Student: Which surface of the target, a YCII-related domain-containing protein, does this antibody Fv cover?

Target: MIIVTFKFKKPLEELLAKFEEHNKFLDEYFANNKFIASGPLEDKTGAIIVVMSDSLEEVKNMMKLDPFCIYDLVDLEFTLFQANKISSNLLSN

Starting design: VH: QVQLVQSGAELKKPGSSVKVSCKASGYIIEFFYMNWVKQAPGQGLEWIGRIYPYFDKAHYNQDFKDKATLTVDKSTNTAYMELSSLRSEDTAVYYCARYFQSPLADWGQGTLVTVSS VL: DIQMTQSPSTLSASVGDRVTITCKASENIGSYLSWYQQKPGKAPKLLIYGATNLQTGVPSRFSGSGSGTDFTLTISSLQPDDFATYYCGQTDDRPITFGQGTKVEVK

Structure prediction before any mutation:
């Protein structure tokens, strides 16, 4: 699995301006079961996406399509880990 | 478990205002859209607007832009809707409903606002 | 604003019947369509989201289909608990808009 950490580098007003487009981007990858969970950090410094993939290259290519990345509103950090325990709800795919 | 508990019924005179509360439990209100929906007696559903407390931003249906004001008190985990310059056509049940994974997923029990002279 | 048109407005049915309710959007909304059930004196309850996704805890006799402009809610075998009013609602664009409702009542 890959955890994508978004680090906001623009004022929140600029993030809000692209937020609805960003959500539609997320919806596409939730619909195909590539994304498992997504949400903002409590300190308003960023957000997280949990991605069902072991390919850093694949996930980097997906993120290029995110409006937050297209408009250079965030920096990304990628954490690859080997999930050797997974909730049974996620295994149905 | 997630619960949205709304304030009690209100009987109001024309020209006054009302503030309906929606107290959330089981989650942190800041990170989720809160919607408000009107249902006049015997009628369908009308979307009033929504607030995303994370961005401190509300979006309104144009029909309610000068009628409704949406706010959140993050410290009490409570959303509010204020209706101004009340008229008889404002008589309705008002619902709060939050986004989680799907739009309008969890609903409050409703608050009846009655406007009569 | 995106207009949502439900049909029929009222439907008389018996327990065990297959019930179909339709919802038409005035423009393409993709799959951003939800179905709600409401009983008298109660809040609406989400049944289906994203046109086809069954909400957790909703019986499997409920199903949704369609995309674009034409959507259908199906109850495969009507139960006594299913006599209610049903609404569709679109969430593709603001303002969120609902159909006028379909009352399913005892034949």
């Amino acid at each position: 699995m890959i955890i994508v950490t978004f680090k906001f580098k623009k004022p929140l007003e600029e993030l809000l301006a692209k937020f609805e487009e960003h959500n539609k981007f997320l919806d596409e990858y939730f619909a195909n079961n590539k994304f498992i969970a997504s949400g903002p950090l409590e300190d308003k410094t960023g957000a997280i996406i949990v991605v069902m993939s072991d390919s850093l290259e694949e996930v980097k290519n997906m993120m290029k399509l995110d409006p937050f990345c297209i408009y250079d509103l965030v920096d990304l950090e990628f954490t690859l880990f080997q999930a050797n325990k997974i909730s049974s709800n996620l295994l149905s795919n | 478990q997630v619960q949205l508990v709304q304030s009690g019924a209100e009987l109001k005179k024309p020209g006054s205002s009302v503030k309906v509360s929606c107290k959330a439990s089981g989650y942190i209100i800041e990170f989720f859209y809160m919607n408000w929906v009107k249902q006049a007696p015997g009628q369908g559903l009308e979307w009033i607007g929504r607030i995303y407390p994370y961005f401190d931003k509300a979006h309104y249906n144009q029909d309610f832009k000068d009628k409704a004001t949406l706010t959140v008190d993050k410290s009490t985990n409570t959303a509010y809707m204020e209706l101004s310059s009340l008229r008889s056509e404002d008589t309705a049940v008002y619902y709060c409903a939050r986004y989680f994974q799907s739009p309008l997923a969890d609903w409050g029990q409703g608050t009846l606002v009655t406007v009569s002279s | 604003d995106i207009q949502m048109t439900q049909s029929p407005s009222t439907l008389s049915a018996s327990v065990g019947d297959r019930v179909t309710i339709t919802c038409k959007a005035s423009e393409n909304i993709g799959s951003y369509l939800s179905w709600y059930q409401q009983k008298p004196g109660k809040a609406p309850k989400l049944l289906i989201y994203g046109a086809t996704n069954l909400q957790t805890g909703v019986p499997s006799r409920f199903s949704g289909s369609g995309s674009g402009t034409d959507f259908t809610l199906t109850i495969s075998s009507l139960q006594p608990d299913d006599f209610a009013t049903y609404y569709c609602g679109q969430t593709d664009d603001r303002p969120i808009t609902f159909g006028q409702g379909t009352k399913v009542e005892v034949k």

Tutor: It covers a hydrophobic patch of Phe8, Leu12, Leu16, Phe19 and Pro40, along with helical Glu20, Lys24 and Asp27 and loop residues Leu41, Glu42 and Lys44. Target residues go unprefixed, H: and L: mark the binder's heavy and light chains, and numbering is sequential along each chain. All structures and outcomes here are computed, with no experiment behind them.

Student: Which way does affinity move with H:Tyr52Val and L:Asp92Gln?

Tutor: Sharply downward, in the prediction. Originally H:Tyr52 rests against Phe19, while L:Asp92 forms a salt bridge and a backbone hydrogen bond with Lys24. Valine is shorter and glutamine uncharged, so either could matter, but no reliable pose remains to inspect.

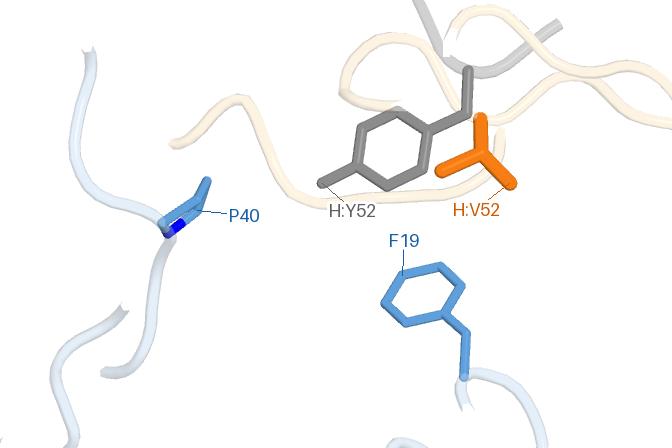
H:Tyr52Val is shown near Phe19 and Pro40, with the old side chain gray, the new one orange and target residues blue. In every panel, a dashed line is a polar contact in that particular model; the discussion ignores those that don't recur across predictions.

Student: Do H:Tyr33Phe and L:Asp92Trp give better affinity than the working design has?

Tutor: No, far poorer predicted affinity, with no trustworthy pose. The ring that meets Phe19 loses its hydroxyl, and a bulky group replaces the charge facing Lys24. Their effects cannot be separated.

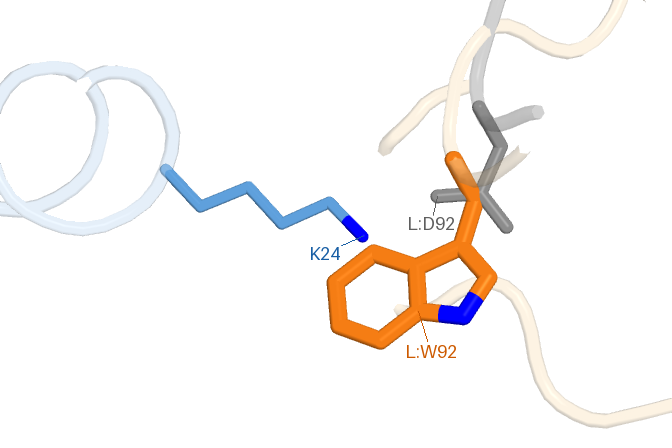
L:Asp92Trp is shown with Lys24.

Student: What is the expected outcome of H:Glu30Gly with H:Tyr52His?

Tutor: Binding is likely much impaired, and the placement is uncertain. Glycine cannot keep the salt bridge from H:Glu30 to Lys44, and histidine offers Phe19 a smaller, more polar ring.

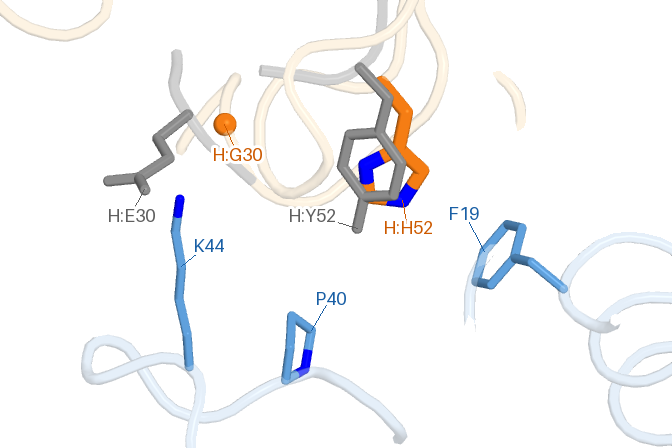
H:Tyr52His and H:Glu30Gly are shown with Phe19, Pro40 and Lys44.

Student: Do H:Pro53Gly and H:Tyr54Phe enhance binding?

Tutor: Yes, they are predicted to, and both enter the working design. H:Phe54 gives up tyrosine's hydrogen bond to the Leu41 backbone but still lies against Phe8, Pro40 and Lys44, keeping its own backbone hydrogen bond to Lys44. Position 53 only grazes Lys44, before and after. Glycine may relax the loop, or phenylalanine may suit the hydrophobic surroundings.

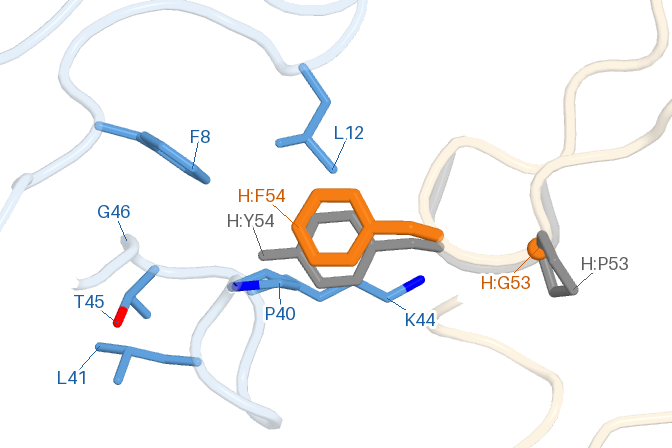
H:Tyr54Phe and H:Pro53Gly are shown with Phe8, Pro40, Leu41 and Lys44.

Student: Are H:Tyr52Gly and L:Arg94Thr expected to raise or reduce affinity?

Tutor: To reduce it greatly, leaving no dependable pose. The ring against Phe19 goes, as does the arginine that pairs with Glu20. Valine, histidine and glycine at H:52 all accompany severe losses, which suggests tyrosine matters, though each has a partner substitution.

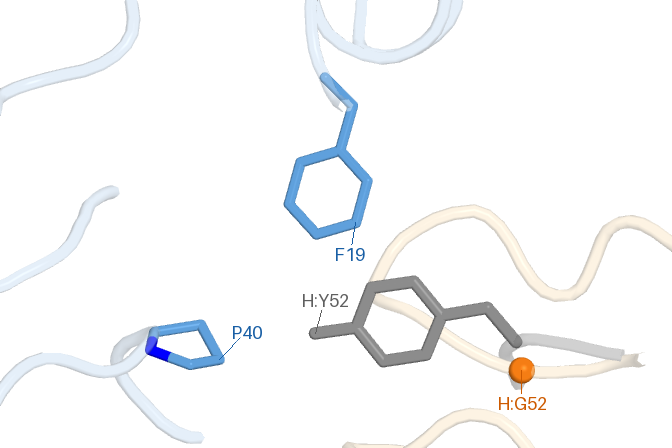
H:Tyr52Gly is overlaid on the earlier design's pose, beside Phe19 and Pro40.

Student: Where does affinity go with H:Pro103Arg and H:Ala105Leu?

Tutor: Upward in the model, so both are carried forward. Neither position touches the target consistently, before or after, so contacts don't explain the gain. An effect on the shape of CDR-H3 is possible.

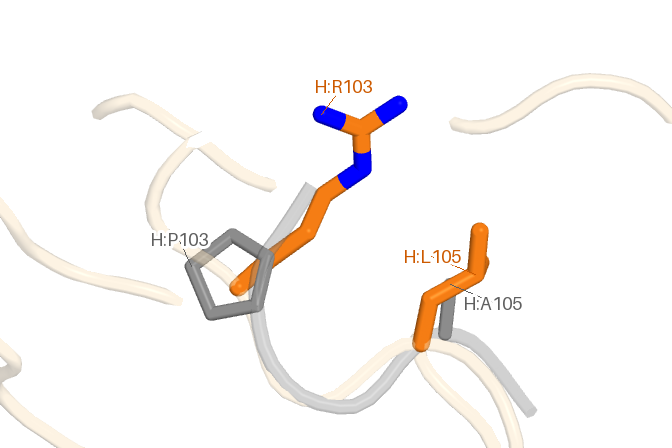
H:Pro103Arg and H:Ala105Leu are shown, with no target residue close enough to draw.

Student: Do H:Phe55Leu and L:Tyr32Leu improve on the working design?

Tutor: No, predicted affinity is much poorer, and no convincing pose emerges. In the working design, H:Phe55 spans Leu12, Leu15, Leu16 and Phe19, while L:Tyr32 lies against Lys24 and Asp27 and hydrogen-bonds to the latter. Leucine is hydrophobic but supplies neither a broad ring nor a hydroxyl.

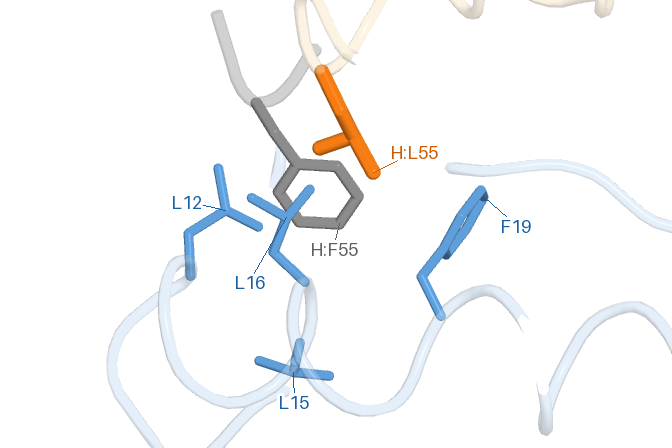
H:Phe55Leu is shown with Leu12, Leu15, Leu16 and Phe19.

Student: What should we expect from H:Phe54Tyr with L:Arg94Gly?

Tutor: Likely impaired binding. Tyrosine regains the hydrogen bond to Leu41 but leaves Phe8, and H:Phe55 loses Leu15. Glycine removes a salt bridge to Glu20. A new hydrogen bond from H:Ser102 to Asp27 apparently does not compensate.

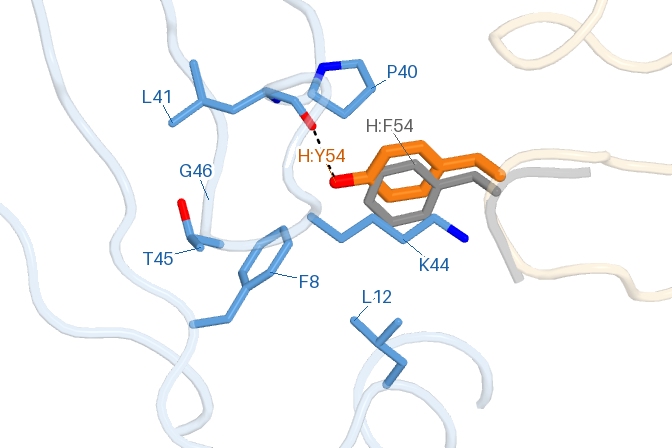
H:Phe54Tyr is shown with Phe8, Pro40, Leu41 and Lys44.

Student: Is binding enhanced by H:Phe31Tyr and L:Tyr32Thr?

Tutor: No, modelled binding falls steeply. The ring at H:31 keeps Pro40 but loses Glu42, and threonine holds none of L:Tyr32's contacts with Lys24 and Asp27. The binder shifts, and L:Asp92 loses its salt bridge to Lys24. Short side chains at L:32 may leave this helix poorly supported.

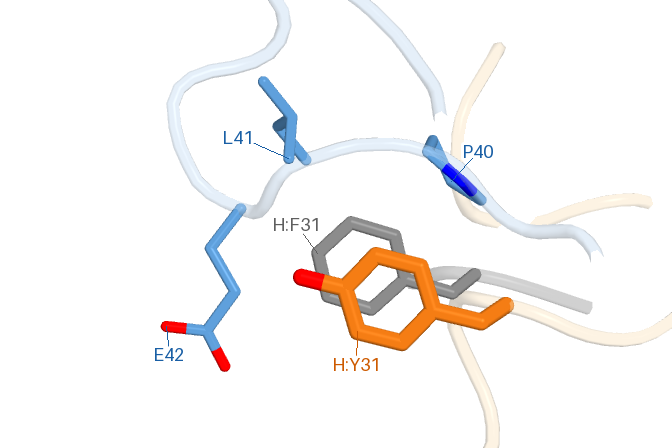
H:Phe31Tyr is shown with Pro40, Leu41 and Glu42.

Student: Would H:Phe54Tyr with L:Asp92Tyr be enhancing or reducing?

Tutor: It is expected to be neither, so the working design stands. H:Tyr54 again trades Phe8 for the Leu41 hydrogen bond, and H:Phe55 loses Leu15. L:Tyr92 replaces the salt bridge with packing against Lys24 and keeps the backbone hydrogen bond, so that charge seems dispensable here. Comparison with the other H:Phe54Tyr step also suggests that losing L:Arg94 is costly.

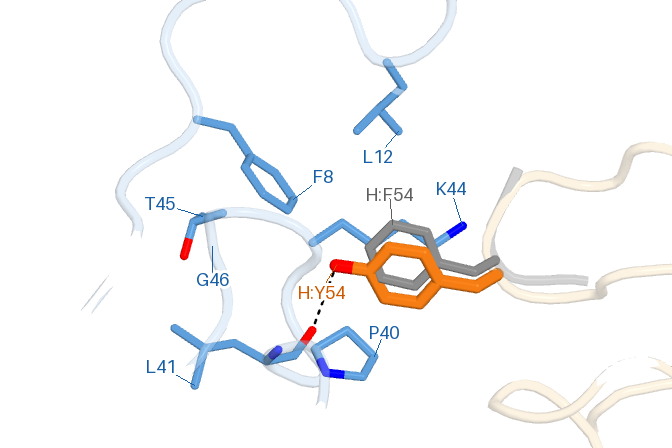
H:Phe54Tyr is shown beside Phe8, Pro40, Leu41 and Lys44.

Student: How does affinity move with H:Phe31Tyr and H:Phe54Asp?

Tutor: Far downward, by prediction, with no settled pose. Both original rings lean on Pro40. Aspartate might seem a match for Lys44, but it puts a charge where a ring meets Phe8, which is plausibly costly. The added hydroxyl at H:31 may contribute too.

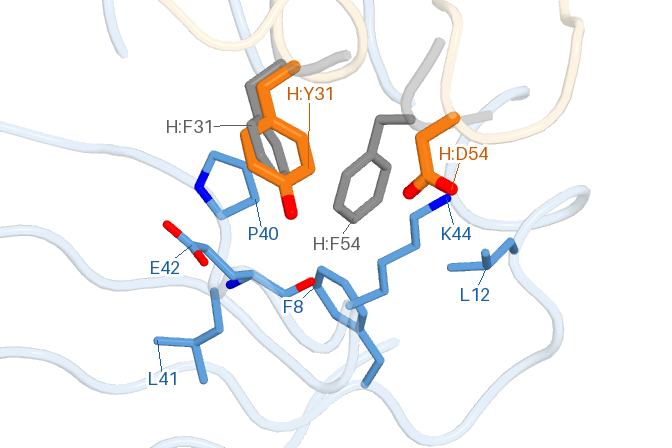
H:Phe54Asp and H:Phe31Tyr are overlaid on the earlier design's pose, near Phe8, Pro40, Glu42 and Lys44.

Student: Do H:Tyr33Glu and H:Ser102Met give better affinity?

Tutor: Yes, better computed affinity, and both join the working design. Methionine packs against Asp27, which serine only brushes. Glutamate gives up the contact with Phe19 and sits near the like-charged Glu20, which looks unfavorable. The methionine may outweigh that cost, but this step does not isolate it.

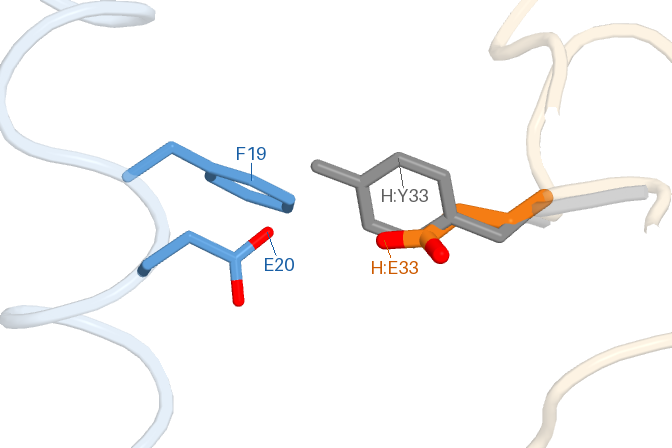
H:Tyr33Glu is shown with Phe19 and Glu20.

Student: What is the outlook for H:Lys57Ile with H:Gln101Ile?

Tutor: Binding is likely impaired. H:Ile57 touches Leu16 as lysine does, and H:Ile101 packs against Phe30, which glutamine only skims. L:Tyr32 exchanges its hydrogen bond to Asp27 for bonds to Glu28 and the Lys24 backbone, while H:Tyr99 bonds to Asp27. That rearrangement may be costly, but the contacts give no clear cause.

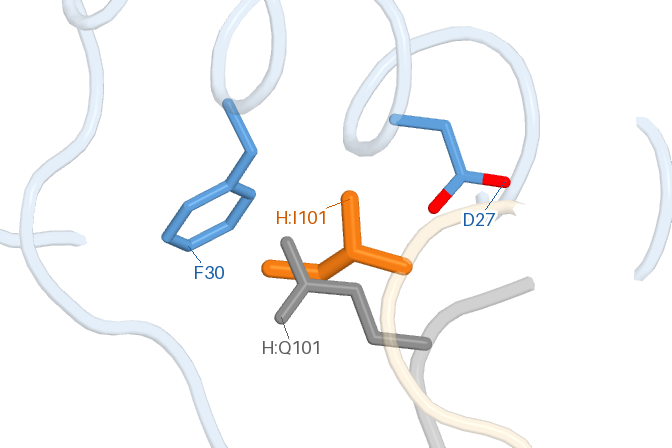
H:Gln101Ile is shown with Asp27 and Phe30.

Student: Do H:Phe55Ile and L:Asp92Phe strengthen binding?

Tutor: No, they are predicted to weaken it. Isoleucine keeps Leu12 and Leu16 but misses Leu15 and Phe19. L:Phe92 loses the salt bridge yet packs on Lys24 and keeps the backbone hydrogen bond, much like tyrosine there. That makes the reduced coverage at H:55 the likelier cause.

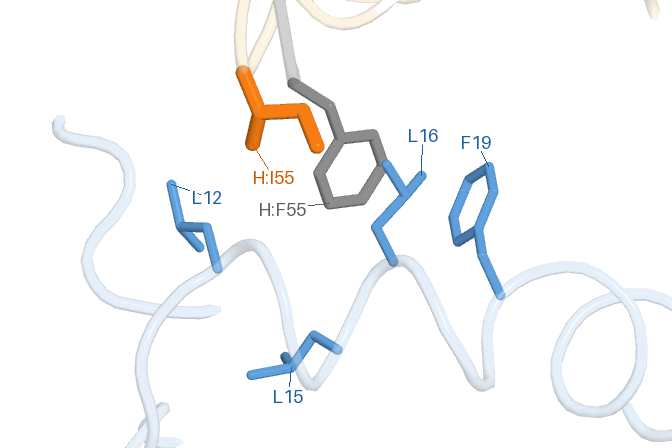
H:Phe55Ile is shown with Leu12, Leu15, Leu16 and Phe19.

Student: Are H:Arg50Gln and H:Phe55Leu expected to enhance or reduce affinity?

Tutor: To reduce it. Glutamine drops arginine's salt bridge to Glu20, leucine makes only glancing contact with Leu12, Leu16 and Phe19, and H:Phe54 loses Phe8. Both the lost charge and the looser packing may count.

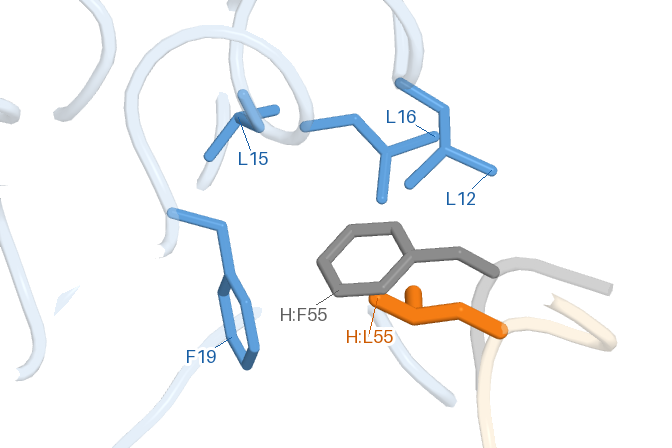
H:Phe55Leu is shown among Leu12, Leu15, Leu16 and Phe19.

Student: Which design comes out best overall?

Tutor: The one carrying H:Tyr33Glu, H:Pro53Gly, H:Tyr54Phe, H:Ser102Met, H:Pro103Arg and H:Ala105Leu. It has a confidently modelled interface and is predicted to bind far better than the start.

Final design: VH: QVQLVQSGAELKKPGSSVKVSCKASGYIIEFFEMNWVKQAPGQGLEWIGRIYGFFDKAHYNQDFKDKATLTVDKSTNTAYMELSSLRSEDTAVYYCARYFQMRLLDWGQGTLVTVSS VL: DIQMTQSPSTLSASVGDRVTITCKASENIGSYLSWYQQKPGKAPKLLIYGATNLQTGVPSRFSGSGSGTDFTLTISSLQPDDFATYYCGQTDDRPITFGQGTKVEVK

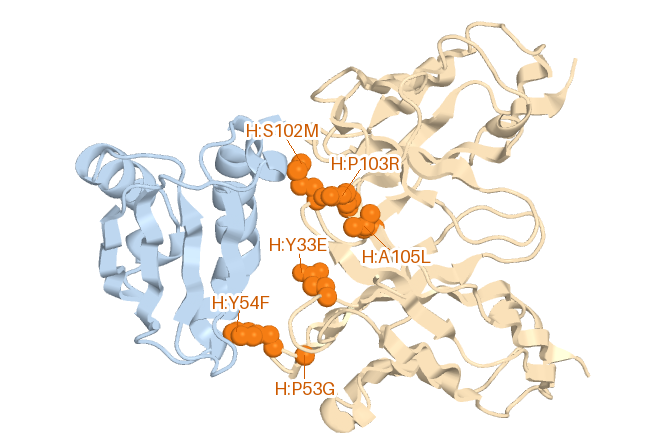
The final complex is shown with the target pale blue, the binder pale orange and side chains that differ from the start as orange spheres.

Student: So what does this target want from a binder?

Tutor: The predictions favor aromatic rings over its hydrophobic patch: H:Tyr52 on Phe19, H:Phe55 across Leu12, Leu15, Leu16 and Phe19, H:Phe54 at Phe8 and Pro40, and H:Phe31 at Pro40 and Glu42. Around these, they favor H:Arg50 and L:Arg94 facing Glu20, H:Glu30 facing Lys44, and L:Tyr32 along Lys24 and Asp27. L:92 appears to accept aspartate or tyrosine, H:33 need not be aromatic, and methionine at H:102 adds packing.

They argue against shrinking the rings at H:52, H:55 or L:32, putting an acid at H:54, adding a hydroxyl at H:31, or removing the arginines that face Glu20. Because the substitutions all come in pairs, each of these preferences remains an inference.